The starting design is a 91-residue helical minibinder that the model cannot place with confidence anywhere on its target, a host attachment protein from Xanthomonadales. Nothing here was tested at the bench: all structures and effects on binding are computed predictions.

Target sequence: MAEVWILVADRARARLFSLGPGAPRLIEIGDFVNPGARIPGHELEHAPPPRVHDRFGAGRHAIEAHTPPREKAALQFAAMLGAHLKHAHDEQRYRDLVLIAPPRFLGALNAALGARLGETVLMRVPKNLTRNPANEIREALPRRLFKRGAVATG

Starting binder: SDEGLEELKEEVSYYMKNIKEYAPNDPNYDKALKLAKKIAKAVKKGDKDKALKNAEKFAEVFSKMKDKEGNPLFEPSKYMKKDFKEILAED

The two are predicted to dock like this:
Amino acid sequence: MAEVWILVADRARARLFSLGPGAPRLIEIGDFVNPGARIPGHELEHAPPPRVHDRFGAGRHAIEAHTPPREKAALQFAAMLGAHLKHAHDEQRYRDLVLIAPPRFLGALNAALGARLGETVLMRVPKNLTRNPANEIREALPRRLFKRGAVATG
Amino acid sequence: SDEGLEELKEEVSYYMKNIKEYAPNDPNYDKALKLAKKIAKAVKKGDKDKALKNAEKFAEVFSKMKDKEGNPLFEPSKYMKKDFKEILAED
Repeated sequence: MAEVWILVADRARARLFSLGPGAPRLIEIGDFVNPGARIPGHELEHAPPPRVHDRFGAGRHAIEAHTPPREKAALQFAAMLGAHLKHAHDEQRYRDLVLIAPPRFLGALNAALGARLGETVLMRVPKNLTRNPANEIREALPRRLFKRGAVATG
Repeated sequence: SDEGLEELKEEVSYYMKNIKEYAPNDPNYDKALKLAKKIAKAVKKGDKDKALKNAEKFAEVFSKMKDKEGNPLFEPSKYMKKDFKEILAED
């Protein structure tokens, strides 16, 4: 069981890391991509020839046309991430959570987690570090976090 | 010991860096900054009790602070207080 999970996310991508007892570094345990997160508008329709998501469920897209697509995609991604974290917490796969995301998406994550799971959040870092290597993500966190698992190290 | 006090100072500096970058207009900004300075002064004097007392106050102030989008900078504050106590107790 890892003591801490660290979610590094924006509206387009999320990377999940664990920090277990005695672990001096982040271990990447998940990678999530939001297929609906495009630059403003419906840029997926202008992507490479198979636009499977747009053709799949075309009738549903007509029903959902009144919802801003970019905002809906970001909220749906946050909800998916929240559901994953809730399921993992219910299975006791982690105790505490760290969120690293740009401020607006951090708000979507907070809403998706709700009050109960929000109580597990040790730290929120309002930065977009989704493209950074793990050592740079580590440097954005307090050094003391990486000493928590070591007993009698000093 | 001096190692624990220096580590406490560095930890508080990390939180103050986040305040300066993400919550510069929060009404608690000046109070947080003043507390961070008192902690640094207590560390320089080797005064563990005063350093811890002000660090706990800093954690309380920090827990109320929010970024420009209304998100808490750090929640819950219990990690900060426990961490500060452990840093100084490990000396």

Target residues are always marked as such below; all others belong to the binder.

## Trial 1: Helix 1 and the loop

What do N18Q and Y22F in helix 1 do alongside E75R in the loop before helix 4?

Prediction: The design is more likely to bind, by the model, and all three mutations are kept. A pose emerges, with F22 against target P126 and K127, Q18 grazing target V125, and R75 hydrogen-bonding to the backbone of target L122. Their individual contributions cannot be separated.

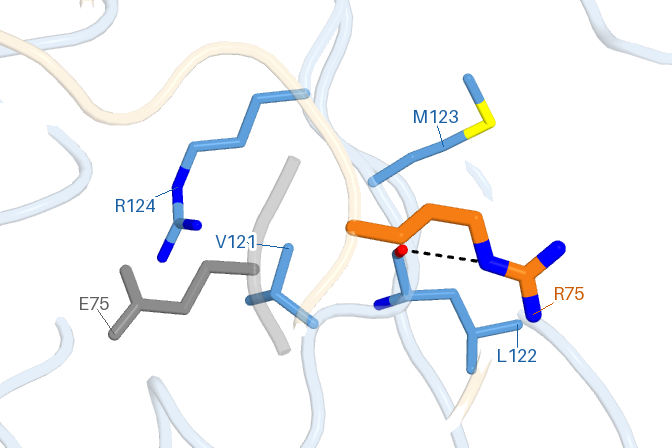
E75R, with the old side chain gray, the new one orange, and target V121 to R124 blue. Here and below, any dashes link polar atoms that lie close in one sampled model; the text follows the consensus of the predictions, so the two can differ.

## Trial 2: Leucine at position 11

What happens with E11L in helix 1?

Prediction: Computed binding is about the same, and the mutation is not kept. E11 rests against target R144, whereas the nonpolar leucine meets target P142, apparently an even trade.

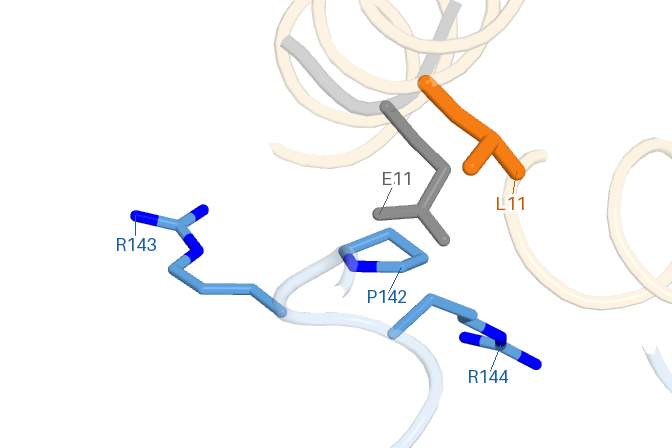
E11L beside target P142, R143 and R144.

## Trial 3: Three interface positions

How does the design take E11M, L73N and Y79D?

Prediction: Computed binding drops sharply, and the pose becomes uncertain. E11 had touched target R144, while L73 in the loop lay on target P126 and Y79 in helix 4 on target L122. Making those last two small and polar plausibly costs hydrophobic contact, though no mutation is isolated.

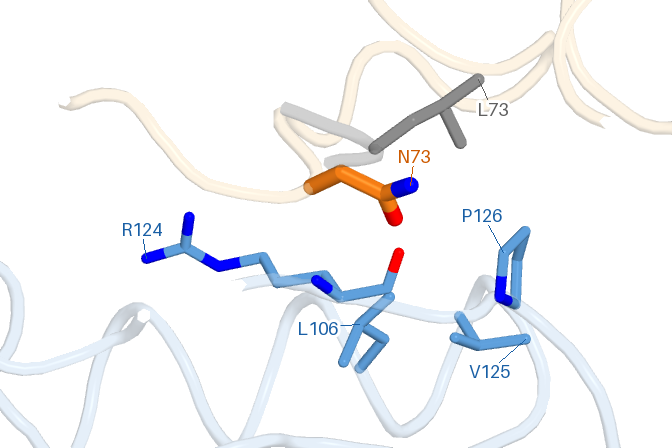
L73N laid onto the earlier pose, near target L106, R124, V125 and P126.

## Trial 4: Across three helices

What if E11L comes with N54Y and D83E?

Prediction: Predicted binding is greatly improved, and all three carry forward. L11 again swaps target R144 for P142, while position 54 in helix 3 still has no steady contact. In helix 4, the longer E83 keeps aspartate's contact with target R144 and adds a salt bridge to it.

Elsewhere, F22, D67 and N71 gain contacts with target V125, P126 and L106, respectively, while Y79 leaves target L122. Since E11L alone changed little, the gain probably needs at least one of its companions.

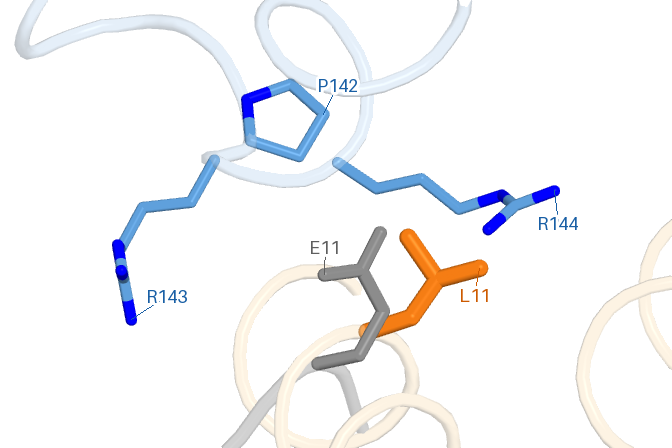
E11L with target P142, R143 and R144.

## Trial 5: Helix 2 and the loop

Where do A40K, D67Y and E69D lead?

Prediction: By the model, binding is far less likely, with no reliable pose. A40 had no steady contact, but D67 sat against target P126, and E69 against target P103 and R104. A bulky ring and a shortened acid may disturb the loop's fit.

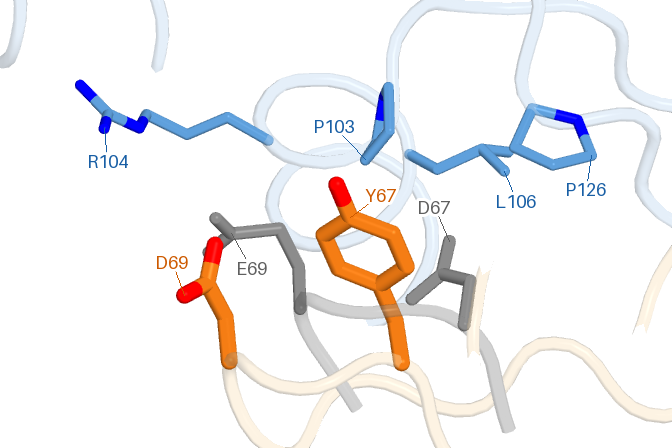
D67Y and E69D with target P103, R104, L106 and P126.

## Trial 6: A loop proline

What does P76D do just before helix 4?

Prediction: Computed binding goes up sharply, making this the best design so far. Neither residue steadily touches the target, so the effect looks indirect, perhaps through releasing proline's constraint on the backbone. E7 and E86 gain salt bridges to target K147 and R144, respectively, and Y79 returns to target L122, while L11 leaves target P142.

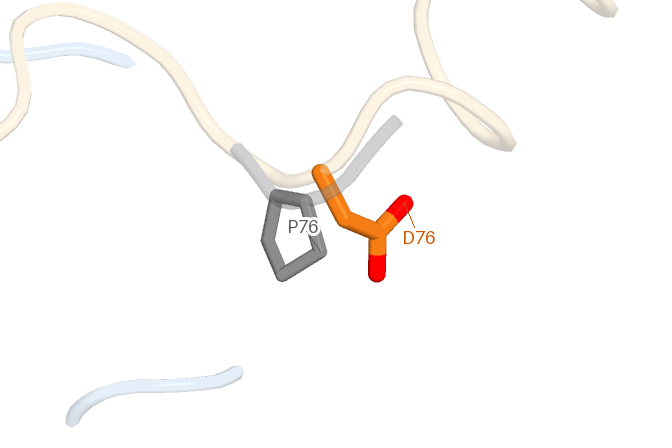
P76D, with no target residue near enough to draw.

## Trial 7: Acid length

Does E83D, one carbon shorter, make a difference?

Prediction: Modelled binding is greatly reduced, so E83 stays. Glutamate both lies against target R144 and pairs with its charge; aspartate loses that packing but forms salt bridges to target R144 and R148. The contacts alone do not explain so large a drop.

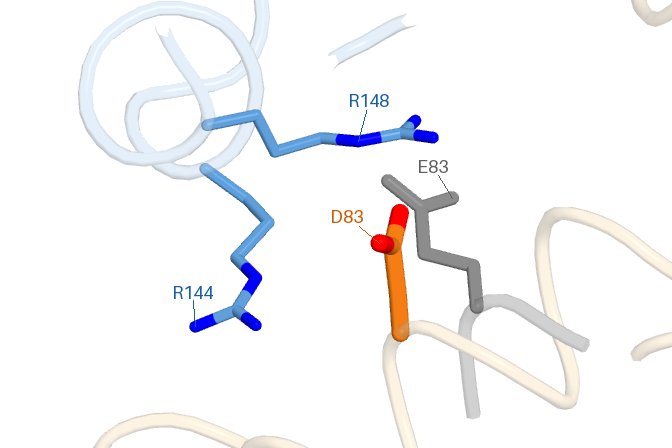
E83D with target R144 and R148.

## Trial 8: Terminus, loop and helix 4

What comes of D2K, P72G and S77A?

Prediction: Predicted binding is essentially unchanged, and none is adopted. Positions 2 and 77 have no steady contact before or after. P72 leans on target R124, which glycine only brushes, suggesting that this contact is dispensable in this combination.

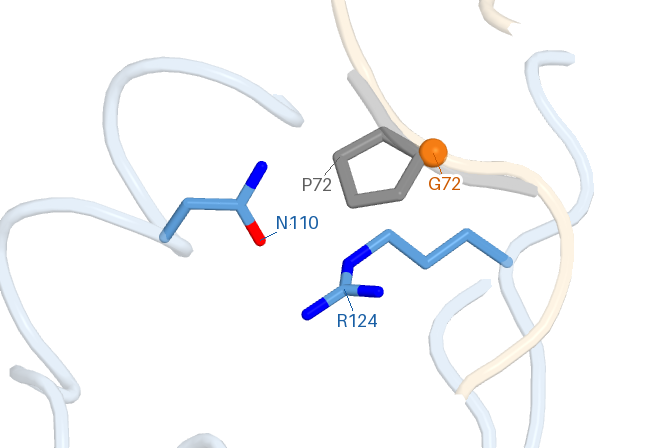
P72G near target N110 and R124.

## Trial 9: Positions 18, 75 and 79

How do Q18E, R75A and Y79L fare?

Prediction: The variant is much less likely to bind, by the model, and cannot be placed reliably. R75 had made a salt bridge to target D96 and hydrogen bonds to the backbone of target E119 and T120, beyond the ability of alanine's methyl group. That loss is a plausible cause, but Y79 also touched target L122 and R148, and Q18 grazed target V125 and A140.

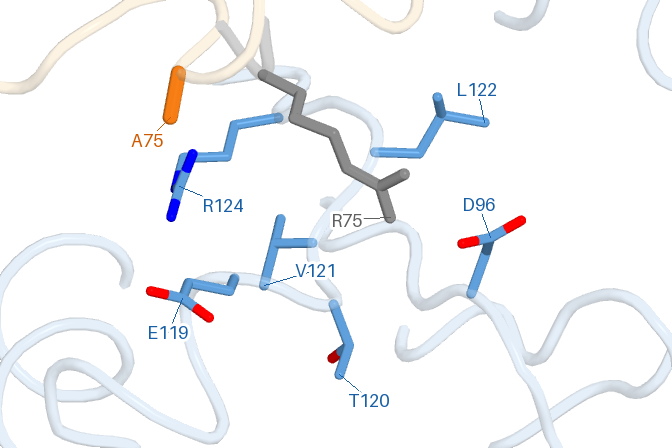
R75A laid onto the earlier pose, near target D96, E119, T120 and L122.

## Trial 10: Leucine and methionines

What is the effect of Y14L, L73M and E83M?

Prediction: Computed binding falls steeply, leaving no clear pose. Y14 in helix 1 had covered target M123, A140, L141 and P142 and hydrogen-bonded to the target's A140 backbone. Leucine lacks both ring and hydroxyl. Methionine cannot replace E83's salt bridge to target R144, and may fit target P126 differently from L73. Any of these could contribute.

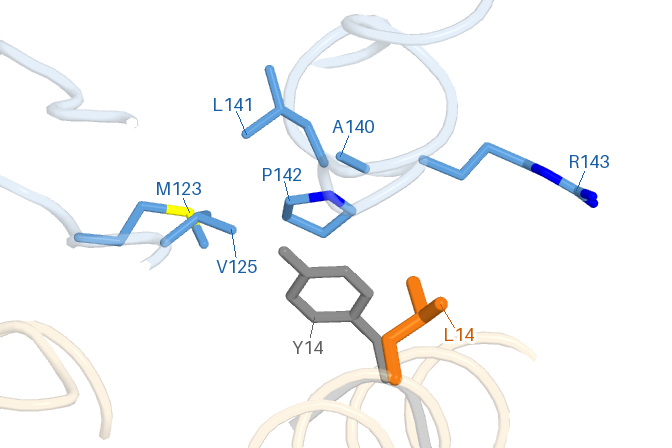
Y14L laid onto the earlier pose, among target M123, A140, L141 and P142.

## Trial 11: Loop and tail

What about N71F, R75L and D91S?

Prediction: Predicted binding is much reduced, and the binder's placement is uncertain. N71 had hydrogen-bonded to target N110 and the backbone of target P103 and G107; D91 had no steady contact. Hydrophobic side chains cannot reproduce the polar bonds of N71 or R75, which may explain the loss.

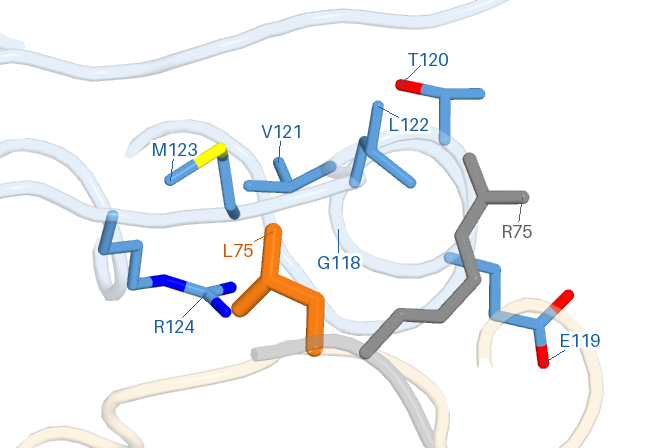
R75L laid onto the earlier pose, along target G118 to R124.

## Trial 12: The ring at position 14

How does Y14W compare?

Prediction: Computed binding goes down, so tyrosine remains. Tryptophan keeps the hydrogen bond to target A140 but trades packing there for target V125, and L11 regains target P142. With such similar contacts the cause is unclear; the larger ring may fit less comfortably.

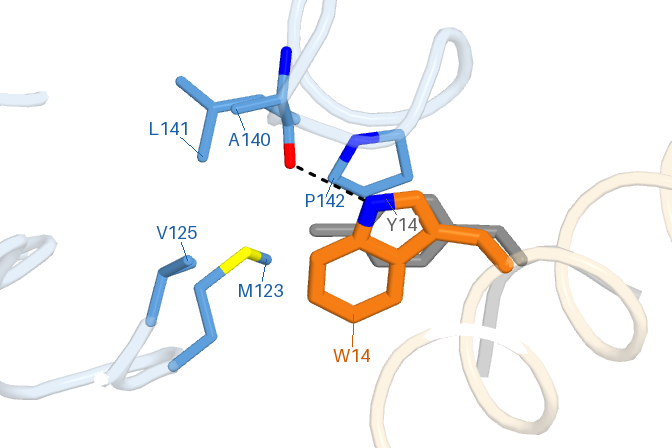
Y14W among target M123, V125, A140, L141 and P142.

## Trial 13: Charge, hydroxyl and size

What follows from E7K, F74Y and I87G?

Prediction: The model finds binding far less likely and settles on no pose. E7 had paired with target R144 and K147, which lysine should repel. F74Y adds a hydroxyl near the nonpolar target L122 and M123, and I87G removes a side chain that rested on target R144. Each is a possible cause.

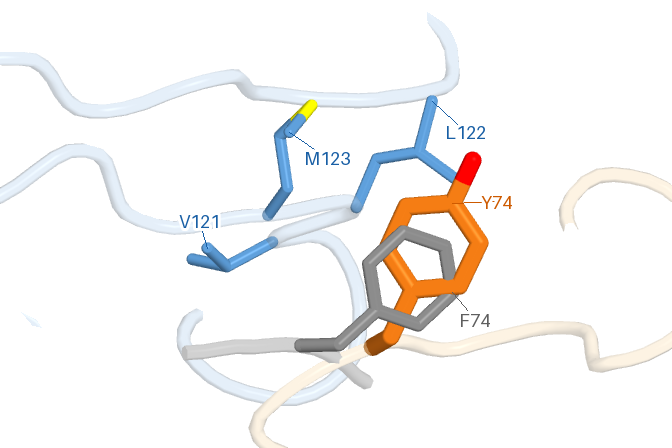
F74Y beside target V121, L122 and M123.

## Trial 14: The ring at position 79

What does Y79W change in helix 4?

Prediction: Computed binding holds about level, and Y79 is retained. Tryptophan still covers target L122, but the hydrogen bond to target R148 goes, as does E83's packing against target R144. An aromatic surface seems to matter more here than the hydroxyl.

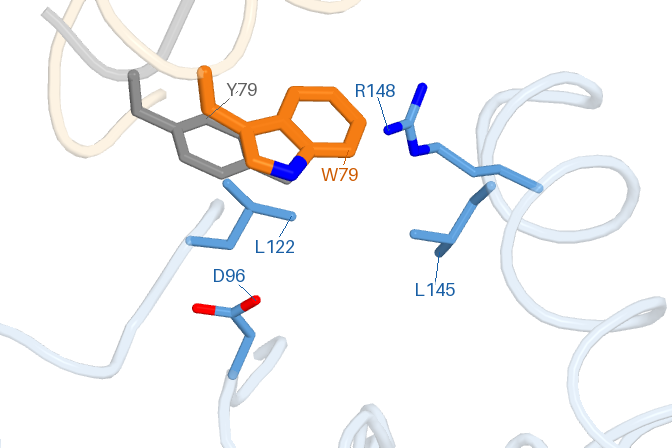
Y79W with target D96, L122, L145 and R148.

## Trial 15: Helices 1 and 4

How do E10D, F22R and I87Y play out?

Prediction: Modelled binding is far weaker, with no dependable pose. F22 had spanned target V125, P126 and K127, and arginine would bring positive charge near that lysine. Shortening E10, which paired with target R143, or enlarging I87 beside target R144 could also contribute.

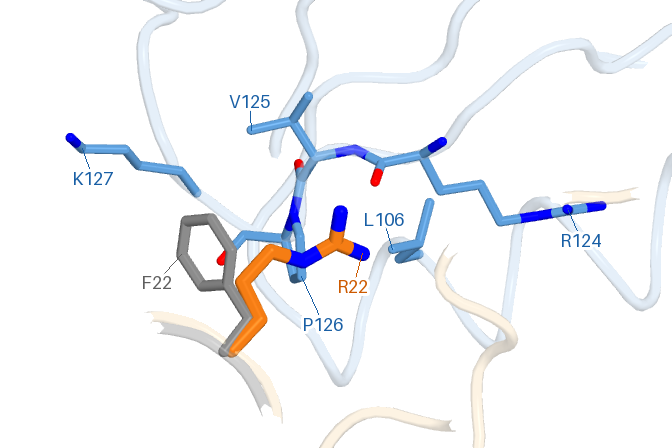
F22R laid onto the earlier pose, near target V125, P126 and K127.

## Trial 16: Acid to amide

Does D67N in the loop matter?

Prediction: Predicted binding is sharply reduced. Asparagine loses aspartate's contact with target P126, K68 leaves target P103, and N71 loses target L106 and G107. Contacts gained by L11 and R75, with target P142 and E119, do not appear to compensate. Aspartate may help hold the loop in shape.

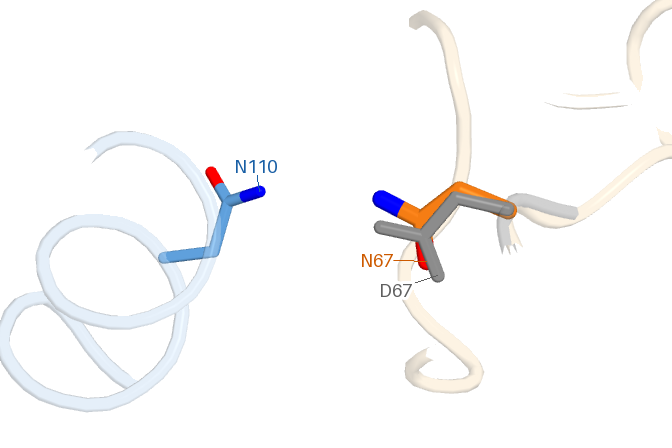
D67N near target N110, with the old binder laid onto the new pose.

## Trial 17: Acid to aromatic

What happens with E69W in the same loop?

Prediction: Binding becomes much less likely, by the model. Both side chains lie against target P103 and R104, and only K68's contact with target P103 is lost. That hardly explains the drop, though negative charge near the target arginine may matter.

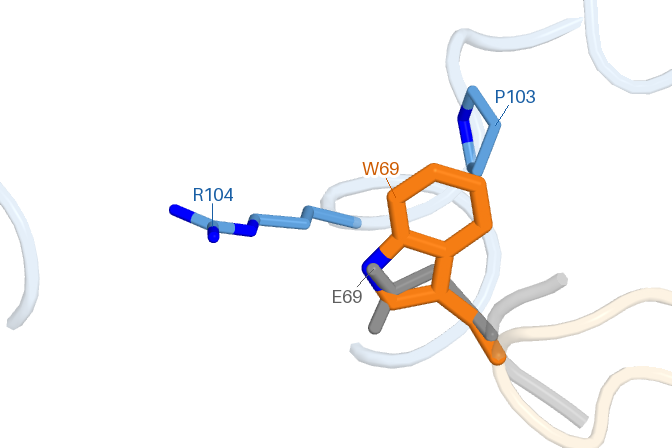
E69W against target P103 and R104.

## Trial 18: Methionine at position 10

How does helix 1 respond to E10M?

Prediction: Computed binding goes far down, and the pose is no longer clear. Uncharged methionine cannot make E10's salt bridge to target R143, suggesting that this pair helps position the helix.

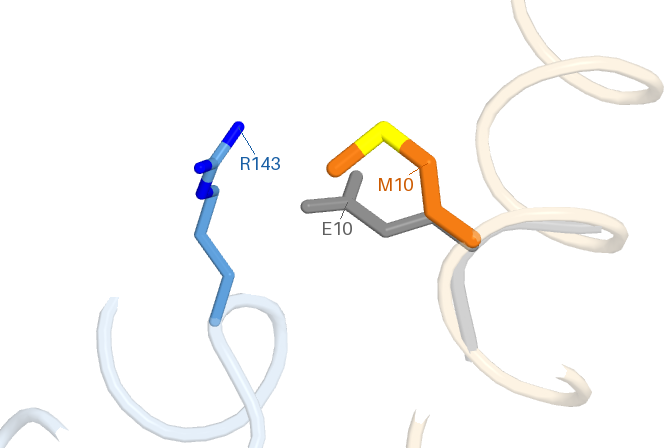
E10M laid onto the earlier pose, beside target R143.

## What this target wants

The best design overall comes from trial 6. It carries E11L, N18Q, Y22F, N54Y, E75R, P76D and D83E, has a confidently modelled interface, and is predicted to be far more likely to bind than the start.

Final binder: SDEGLEELKELVSYYMKQIKEFAPNDPNYDKALKLAKKIAKAVKKGDKDKALKYAEKFAEVFSKMKDKEGNPLFRDSKYMKKEFKEILAED

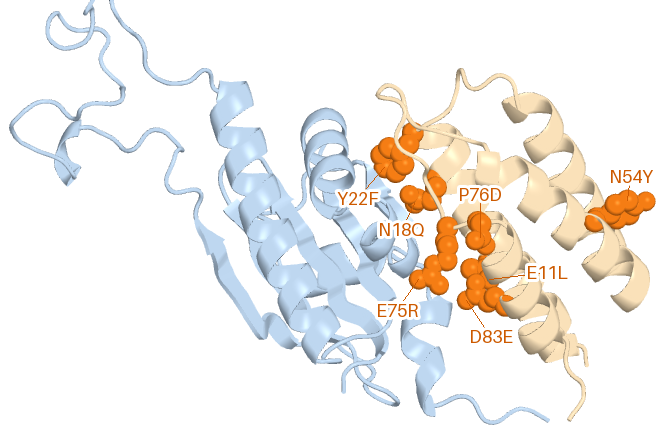
The final complex, with the target pale blue, the binder pale orange, and side chains that differ from the start as orange spheres.

The predictions favor acids facing the target's basic residues: E7, E83 and E86 around target R144, E10 at target R143, and E21 at target K127. They also favor nonpolar cover along target L122 to P126, supplied by Y14, F22, L73, F74 and Y79. Tyrosine does better than tryptophan at 14, while either serves at 79.

The favored loop pairs its backbone with target R124 and L122 through L73 and R75, adds polar bonds from N71 and R75, and has aspartate rather than proline at 76.

Single mutations argue against shortening E83 or removing the charge from E10, D67 or E69. With less certainty, since those mutations came in groups, the predictions also discourage making the nonpolar contacts polar or replacing N71 and R75 with hydrophobic side chains.